# Editing a minibinder against a bacterial serine protease

The surface that the binder covered on this bacterial serine protease combined arginine-rich loops with strands bearing nonpolar side chains and an exposed stretch of backbone. The binder was a helical miniprotein of 79 residues. All structures and outcomes described here were computed predictions, and none came from an experiment.

Target sequence: MSALLAVEESIPHLARIADQLRQVTVEIRSPGGTGVGAGILWAPDLVVTNAHVARGSCVGVGLADERWIEAHLVVADRRMDLALFRIPRCGVAPAALGDSDTLRVGALVVALGHPLGLRRTLTAGVVHALGPARPGGRRFIHADVRLAPGNSGGPLADTAGQVVGMNTMIAGGLALAIPINDVGRFVASATASTT

Starting binder: DAAVERLAELLERVRPEDVDDDFLDRVPGLDPFEISEAAERLLERNGLDPDEFIDYENFEGMLAGMRRAVRAVRRRRAA

Folding the sequences together gives this model.
């Protein structure tokens, strides 16, 4: 088995992961916001994103199939930088979630955002560090992937296509992502109080 | 929470050039979004729009925005 053949076999795998992530990455447009961001389709009727991306009680959500739907705020937590929105059931399978507590430094990760409808970009790299962005703070994923302003709120995934984090900002030249288990606790808390 | 309020109060009293990592270490345990919340409290209390100052996409840009916020607040209070 030549090294060239092994490379060719890995390329379709990354493209497959990108296609899977693209289906669960939404574009977020806030009515009064200054920019465009991304979000993650968490359930057939739920989208999660950064609180700084989605401001207000109602935002536009762009699905991968180019539908635009209205989303209504369930809860936002600005200290966690998370916001949960309800949408009409969209008929799209939600994101496959990984376990961010098992993620290790050196793991391969891919990021996808929806900065613009015509530019859906995939970037890949490694987990550089796991820990707080500042001493004493909460834990983040620090990844050596290239992020741009449209990537915030979108998924960071492992090589199995499972979402392990939510991209949120750049710090020290590295991507900073909220661990997906923290996002899961936020969503679980928000939906438990409403049911 | 008390730490976020303590940082907001400190930001009211400092010079813009003093806002750096050493300054932020005086209020340990805050992450970037808690730091941005403190800057938002400062701006809103002084009738200024956080969106004109705070960079939520880049931490180094957020520090620069906080310095601009401190400067703007001092100008409003001097007027």
């Amino acid at each position: 088995m030549s090294a060239l053949l092994a490379v060719e076999e890995s390329i379709p795998h990354l493209a497959r992961i990108a296609d899977q992530l693209r289906q669960v990455t939404v574009e977020i447009r806030s009515p009064g916001g200054t920019g465009v961001g991304a979000g993650i389709l968490w359930a057939p009727d739920l989208v999660v994103t950064n609180a700084h991306v989605a401001r207000g009680s109602c935002v536009g959500v762009g699905l991968a199939d180019e539908r635009w739907i209205e989303a209504h705020l369930v809860v936002a937590d600005r200290r966690m930088d998370l916001a949960l929105f309800r949408i009409p059931r969209c008929g799209v399978a939600p994101a496959a979630l990984g376990d961010s507590d098992t993620l290790r430094v050196g793991a391969l990760v891919v990021a996808l955002g929806h900065p613009l409808g015509l530019r859906r970009t995939l970037t890949a790299g490694v987990v550089h560090a796991l820990g707080p962005a500042r001493p004493g703070g909460r834990r983040f994923i620090h990844a050596d992937v290239r992020l741009a302003p449209g990537n915030s709120g979108g998924p960071l995934a492992d090589t199995a296509g499972q979402v392990v984090g939510m991209n949120t900002m750049i710090a020290g030249g590295l991507a900073l992502a909220i661990p997906i288990n923290d996002v899961g606790r936020f969503v679980a808390s928000a939906t438990a109080s409403t049911t | 929470d008390a730490a976020v309020e303590r940082l907001a109060e400190l930001l009211e009293r400092v010079r813009p050039e003093d806002v750096d990592d050493d300054f932020l270490d005086r209020v340990p345990g805050l992450d970037p979004f808690e730091i941005s919340e403190a800057a938002e409290r400062l701006l809103e209390r002084n009738g200024l729009d956080p969106d004109e100052f705070i960079d939520y996409e880049n931490f180094e840009g957020m520090l620069a925005g906080m310095r601009r916020a401190v400067r703007a607040v001092r100008r409003r209070r001097a007027a």

Each step edited the best design so far. Residues belong to the binder unless identified as the target's.

## Step 1: Glu40→Pro/Phe59→Leu

Glu40, in helix 3, formed a salt bridge with target Arg78. Phe59, in helix 4, lay against target Ala171 and shared a backbone hydrogen bond with target Ile170. The variant was predicted to perform far worse than the starting design and was dropped. It could not be placed reliably on the target. Proline may have disrupted the helix, but neither edit was isolated.

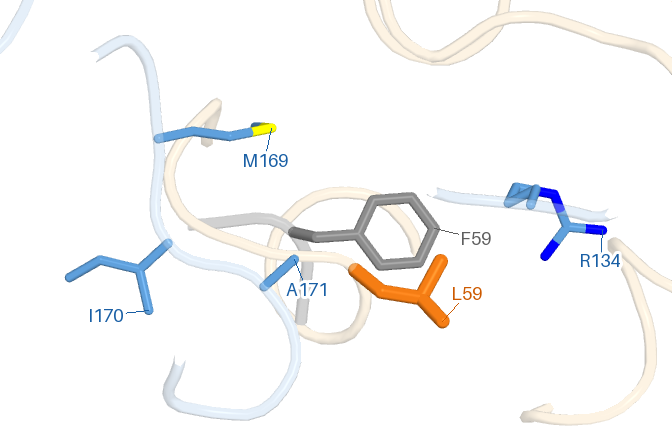
Phe59→Leu overlaid on the earlier pose, with the old side chain gray, the new one orange, and target Arg134, Met169, Ile170 and Ala171 blue. The close-ups each come from a single predicted structure, whose polar contacts are dashed; the text goes by what most predictions agree on, which may be fewer bonds.

## Step 2: Glu40→Met

Methionine replaced the glutamate paired with target Arg78. Predicted binding improved, and the edit was kept. Met40 rested against that arginine, whose hydrocarbon stem may suit a flexible nonpolar partner. Elsewhere, Asp21 gained a backbone hydrogen bond to target Arg134, while Asp1 lost its salt bridge with target Arg79.

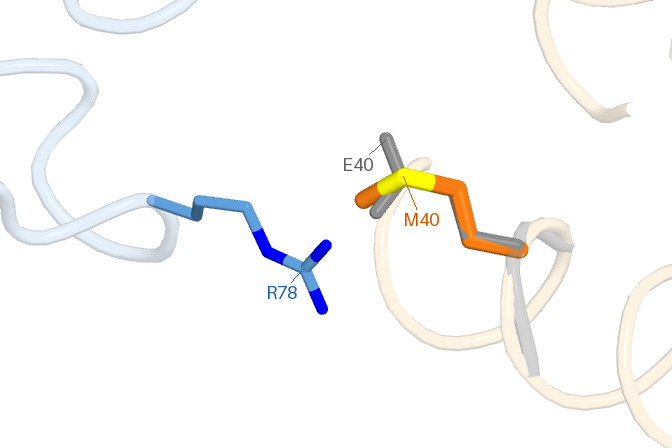
Glu40→Met beside target Arg78.

## Step 3: Asn58→Trp

Asn58, in a loop, only grazed target Met169 and Ile170. Tryptophan shifted predicted binding sharply for the worse and was discarded. No dependable complex emerged. The bulky ring may have crowded a loop whose neighboring residues, Glu57 and Phe59, bonded to the target's backbone.

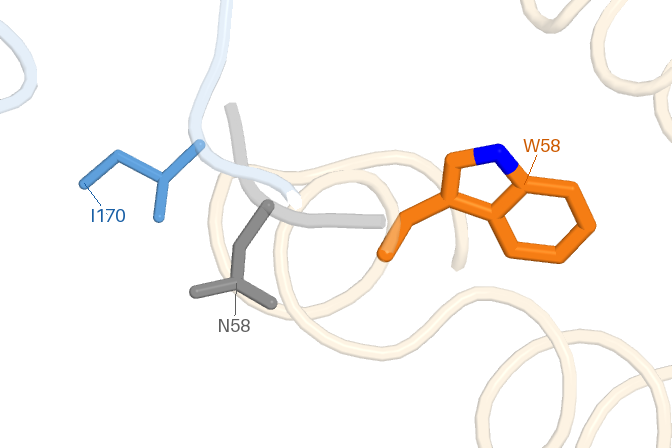
Asn58→Trp overlaid on the earlier pose near target Ile170.

## Step 4: Phe33→Asp

Phe33, in helix 3, nestled against target Asp81, Phe140, Thr168 and Met169. With aspartate there, the binder was predicted to fall far short of the best design so far, and the edit was dropped. Its placement was uncertain. Aspartate probably sacrificed nonpolar contact while bringing a like charge toward target Asp81.

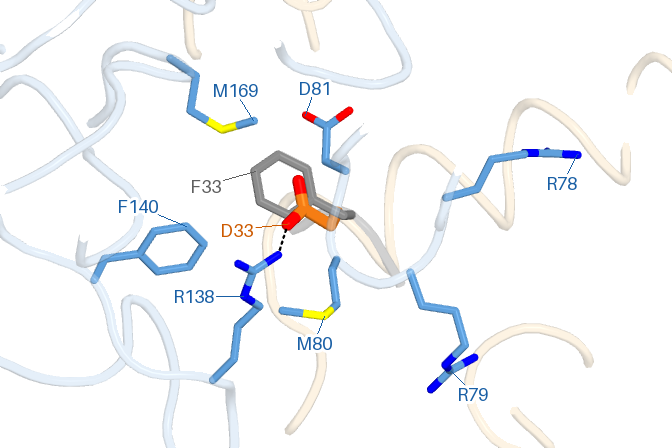
Phe33→Asp among target Arg79, Asp81, Phe140 and Met169.

## Step 5: Phe33→Leu/Tyr56→Leu

Leucines replaced Phe33, in that same patch, and the loop residue Tyr56, which leaned on target His52. Computed binding worsened greatly, and neither edit was kept. The model found no convincing arrangement. Leucine may have been a poor substitute for either flat ring, or both.

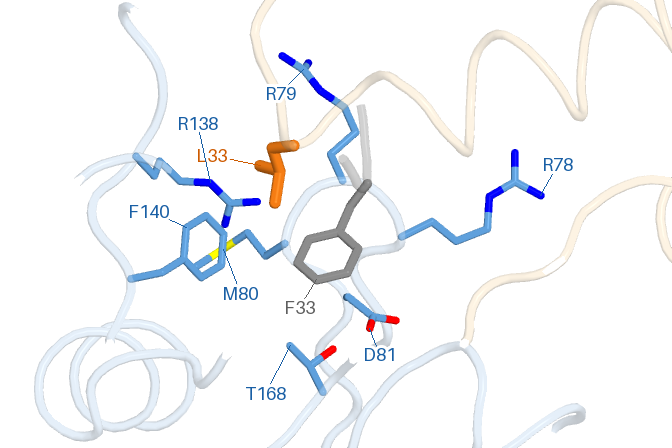
Phe33→Leu overlaid on the earlier pose near target Asp81, Phe140 and Thr168.

## Step 6: Glu34→Asp

Glu34, in helix 3, lay along target Arg79 and formed a salt bridge with it. Shortening it left predicted binding about where it was, so the edit was not adopted. Asp34 bridged target Arg79 and Arg138. Asp1 and Glu44 gained salt bridges with target Arg79 and Arg78, respectively, and Phe33 reached target Met80. The added ion pairs may have contributed little because water competes for exposed charges.

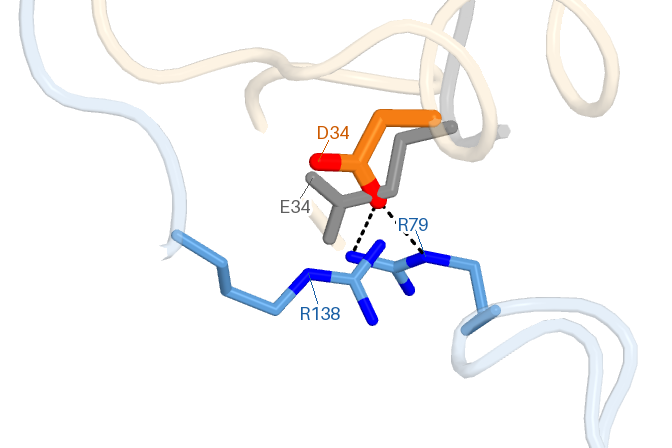
Glu34→Asp with target Arg79 and Arg138.

## Step 7: Ala39→Leu/Met40→Glu

In helix 3, Ala39 had no lasting target contact, while Met40 touched target Arg78. The variant was predicted to perform much like the best design so far and was set aside. Leu39 stayed off the interface, and Glu40 recovered its salt bridge. At target Arg134, backbone hydrogen bonds from Leu24 and Val27 replaced the earlier contacts of Asp21, Leu24 and Asp25. Arg41 also approached the like charge of target Arg79. These changes may have offset one another.

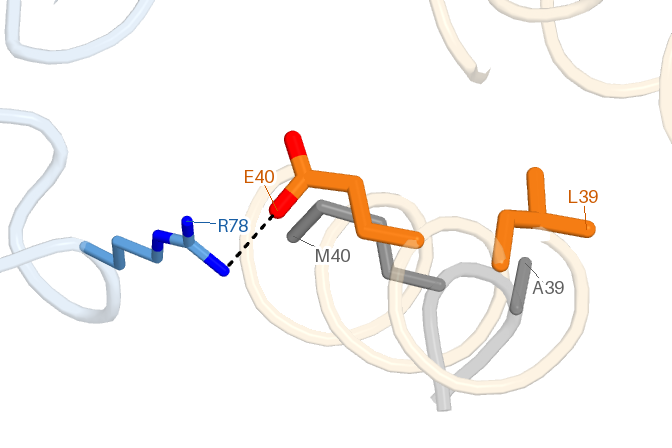
Ala39→Leu/Met40→Glu with target Arg78.

## Step 8: Asp25→Asn/Phe33→Pro

Asp25, in helix 2, formed a salt bridge with target Arg134, and Phe33 covered the patch around target Phe140. Predicted binding improved, and both edits were carried forward. Asn25 hydrogen-bonded to target Arg134, while Pro33 touched target Asp81. The reduced contacts did not explain the gain. Proline may have stiffened the start of helix 3, where its ring is readily accommodated, but the credit could belong to either edit.

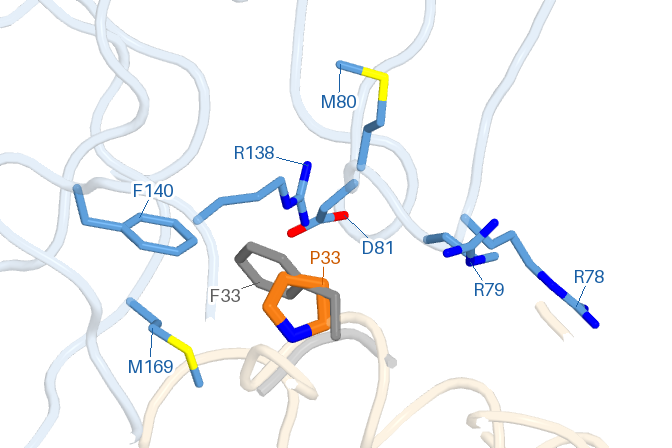
Phe33→Pro among target Arg79, Asp81, Phe140 and Met169.

## Step 9: Glu37→Gln/Glu60→Pro

Glu37, in helix 3, now lay against target Arg78 in a salt bridge. Glu60, in helix 4, hydrogen-bonded to the backbone of target Gly172. The edits caused a large unfavorable shift in modelled binding and were rejected. No reliable binding geometry remained. Lost negative charge, the lost hydrogen bond or backbone strain from proline could each have contributed.

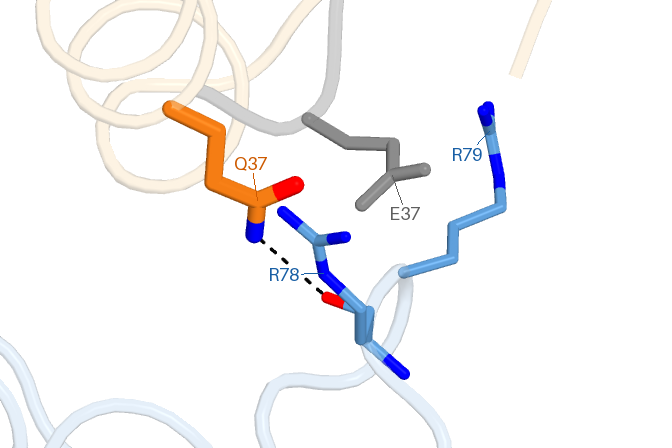
Glu37→Gln near target Arg78 and Arg79.

## Step 10: Ser36→Ala/Met40→Glu

Ser36, in helix 3, made no persistent target contact, and Met40 rested on target Arg78. The variant was predicted to outperform the best design so far and replaced it. Glu40 restored the salt bridge with target Arg78, and Glu37 switched to target Arg79. Ala36 remained off the interface but may have stabilized the helix, since alanine favors helices more than serine does. Glutamate had fared worse than methionine in step 2, so its return alone was not an evident explanation.

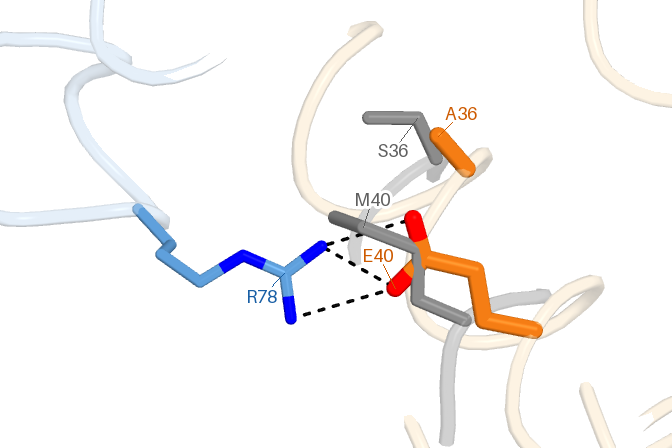
Ser36→Ala/Met40→Glu with target Arg78.

## Step 11: Phe59→His

Histidine replaced the phenylalanine that touched target Ala171 and bonded through its backbone to target Ile170. Computed binding worsened greatly, and Phe59 was retained. The variant had no well-defined position on the target. Together with the leucine variant in step 1, this suggested a need for a large nonpolar ring.

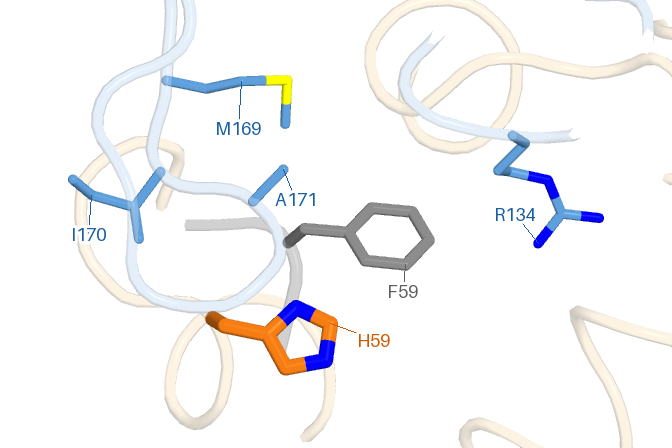
Phe59→His near target Arg134, Met169, Ile170 and Ala171.

## Step 12: Arg13→Gly/Glu57→Asp

Arg13, in helix 1, had no regular target partner. The loop residue Glu57 hydrogen-bonded to target His52 and Ser152, touched target Pro149 and paired its backbone with target Ile170. The edits left predicted binding essentially unchanged and were not kept. Gly13 gained no partner, while Asp57 preserved the hydrogen bonds but lost the proline contact, which was apparently dispensable.

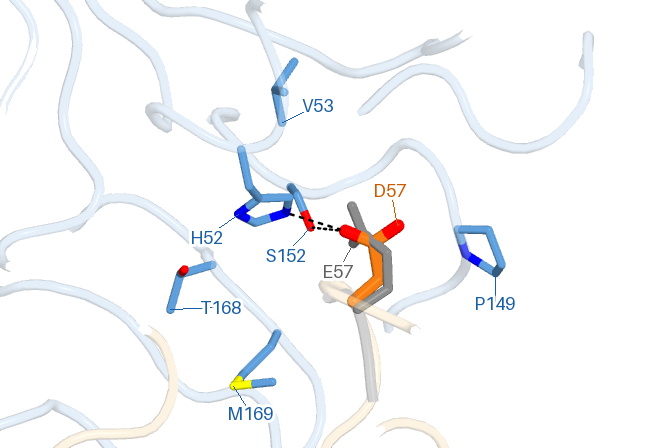
Glu57→Asp with target His52, Pro149 and Ser152.

## Step 13: Asp51→Ser/Glu57→Asp

The same shortening of Glu57 accompanied an edit at Asp51, a loop residue salt-bridged to target Arg55. The variant was predicted to roughly match the best design so far, which stayed in place. Ser51 made no lasting contact, and Asp57 again kept the hydrogen bonds. The lost salt bridge therefore seemed to matter little.

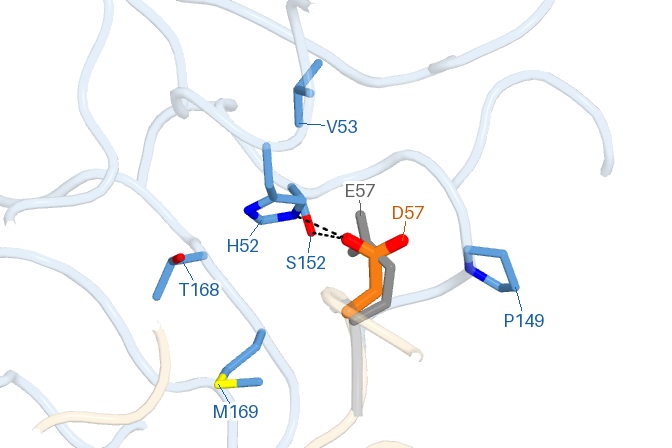
Glu57→Asp among target His52, Val53, Pro149 and Ser152.

## Step 14: Pro33→Ala

Pro33 now sat against target Arg79 and Asp81. Alanine shifted predicted binding strongly for the worse and was discarded. No trustworthy complex was obtained. Because the aspartate and leucine variants had also fared badly, this position may favor a ring, with phenylalanine supplying broad contact and proline a constrained backbone.

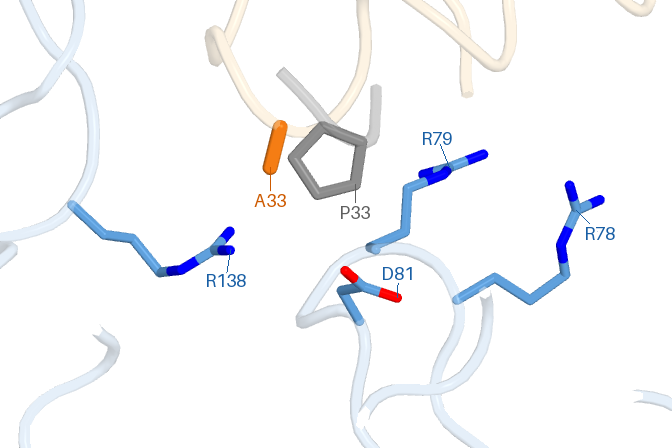
Pro33→Ala overlaid on the earlier pose near target Arg78, Arg79, Asp81 and Arg138.

## Step 15: Glu57→Asp/Asn58→Asp

Aspartates replaced Glu57, the partner of target His52 and Ser152, and Asn58, which brushed target Met169 and Ile170. Predicted binding held about steady, and the edits were not adopted. Both residues kept their contacts, including the one with target Pro149, and Tyr56 gained a backbone hydrogen bond to target His52. Unlike tryptophan, aspartate resembles asparagine in size, which probably let it fit.

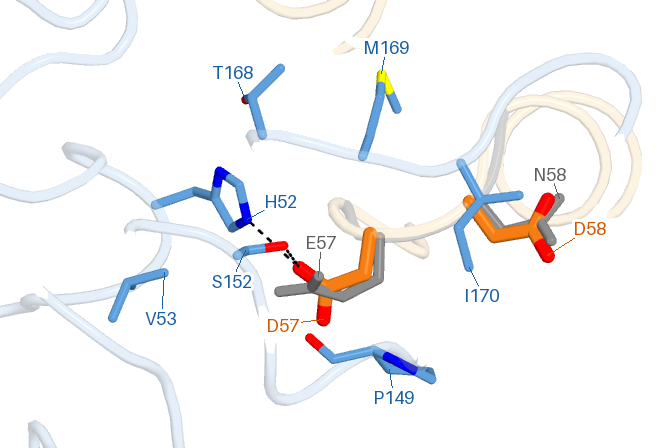
Glu57→Asp/Asn58→Asp with target His52, Pro149, Ser152, Met169 and Ile170.

## The design carrying Asp25→Asn/Phe33→Pro/Ser36→Ala

The best design overall came from step 10 and was predicted to bind far better than the start, with a confidently modelled interface. Position 40 had returned to its original glutamate.

Final binder: DAAVERLAELLERVRPEDVDDDFLNRVPGLDPPEIAEAAERLLERNGLDPDEFIDYENFEGMLAGMRRAVRAVRRRRAA

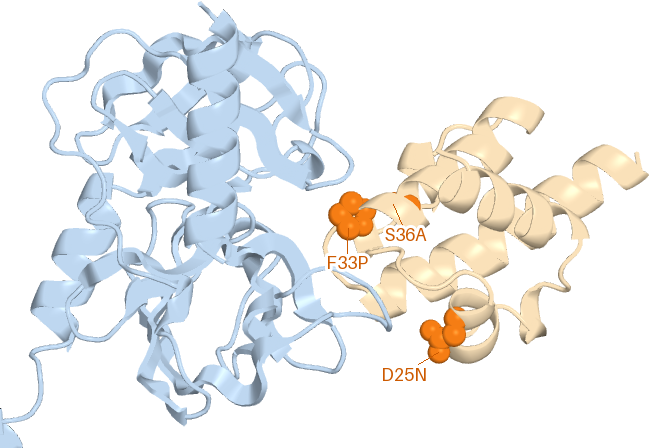
The final complex, with the target pale blue, the binder pale orange and side chains that differ from the start shown as orange spheres.

The predictions favored a binder that paired the backbone at positions 57 and 59 with target Ile170. They favored phenylalanine at 59, either acidic residue at 57 facing target His52 and Ser152, and a compact side chain at 58. Tyr56 and Glu60 seemed worth preserving, although neither was edited alone. At 33, they favored proline, in combination with Asn25, and also accepted phenylalanine.

The favored design met target Arg138, Arg79 and Arg78 with the acidic Asp31, Glu37 and Glu40, although methionine also served at 40 and extra salt bridges did not ensure a gain. Helix 2 engaged target Arg134, Pro32 contacted target Ala133 and Met169, and Ala36 may have supported helix 3. The predictions argued against aspartate or alanine at 33, tryptophan at 58 and histidine at 59. On the weaker evidence of paired edits, they also discouraged leucine in place of the interface aromatics and proline at 40 or 60.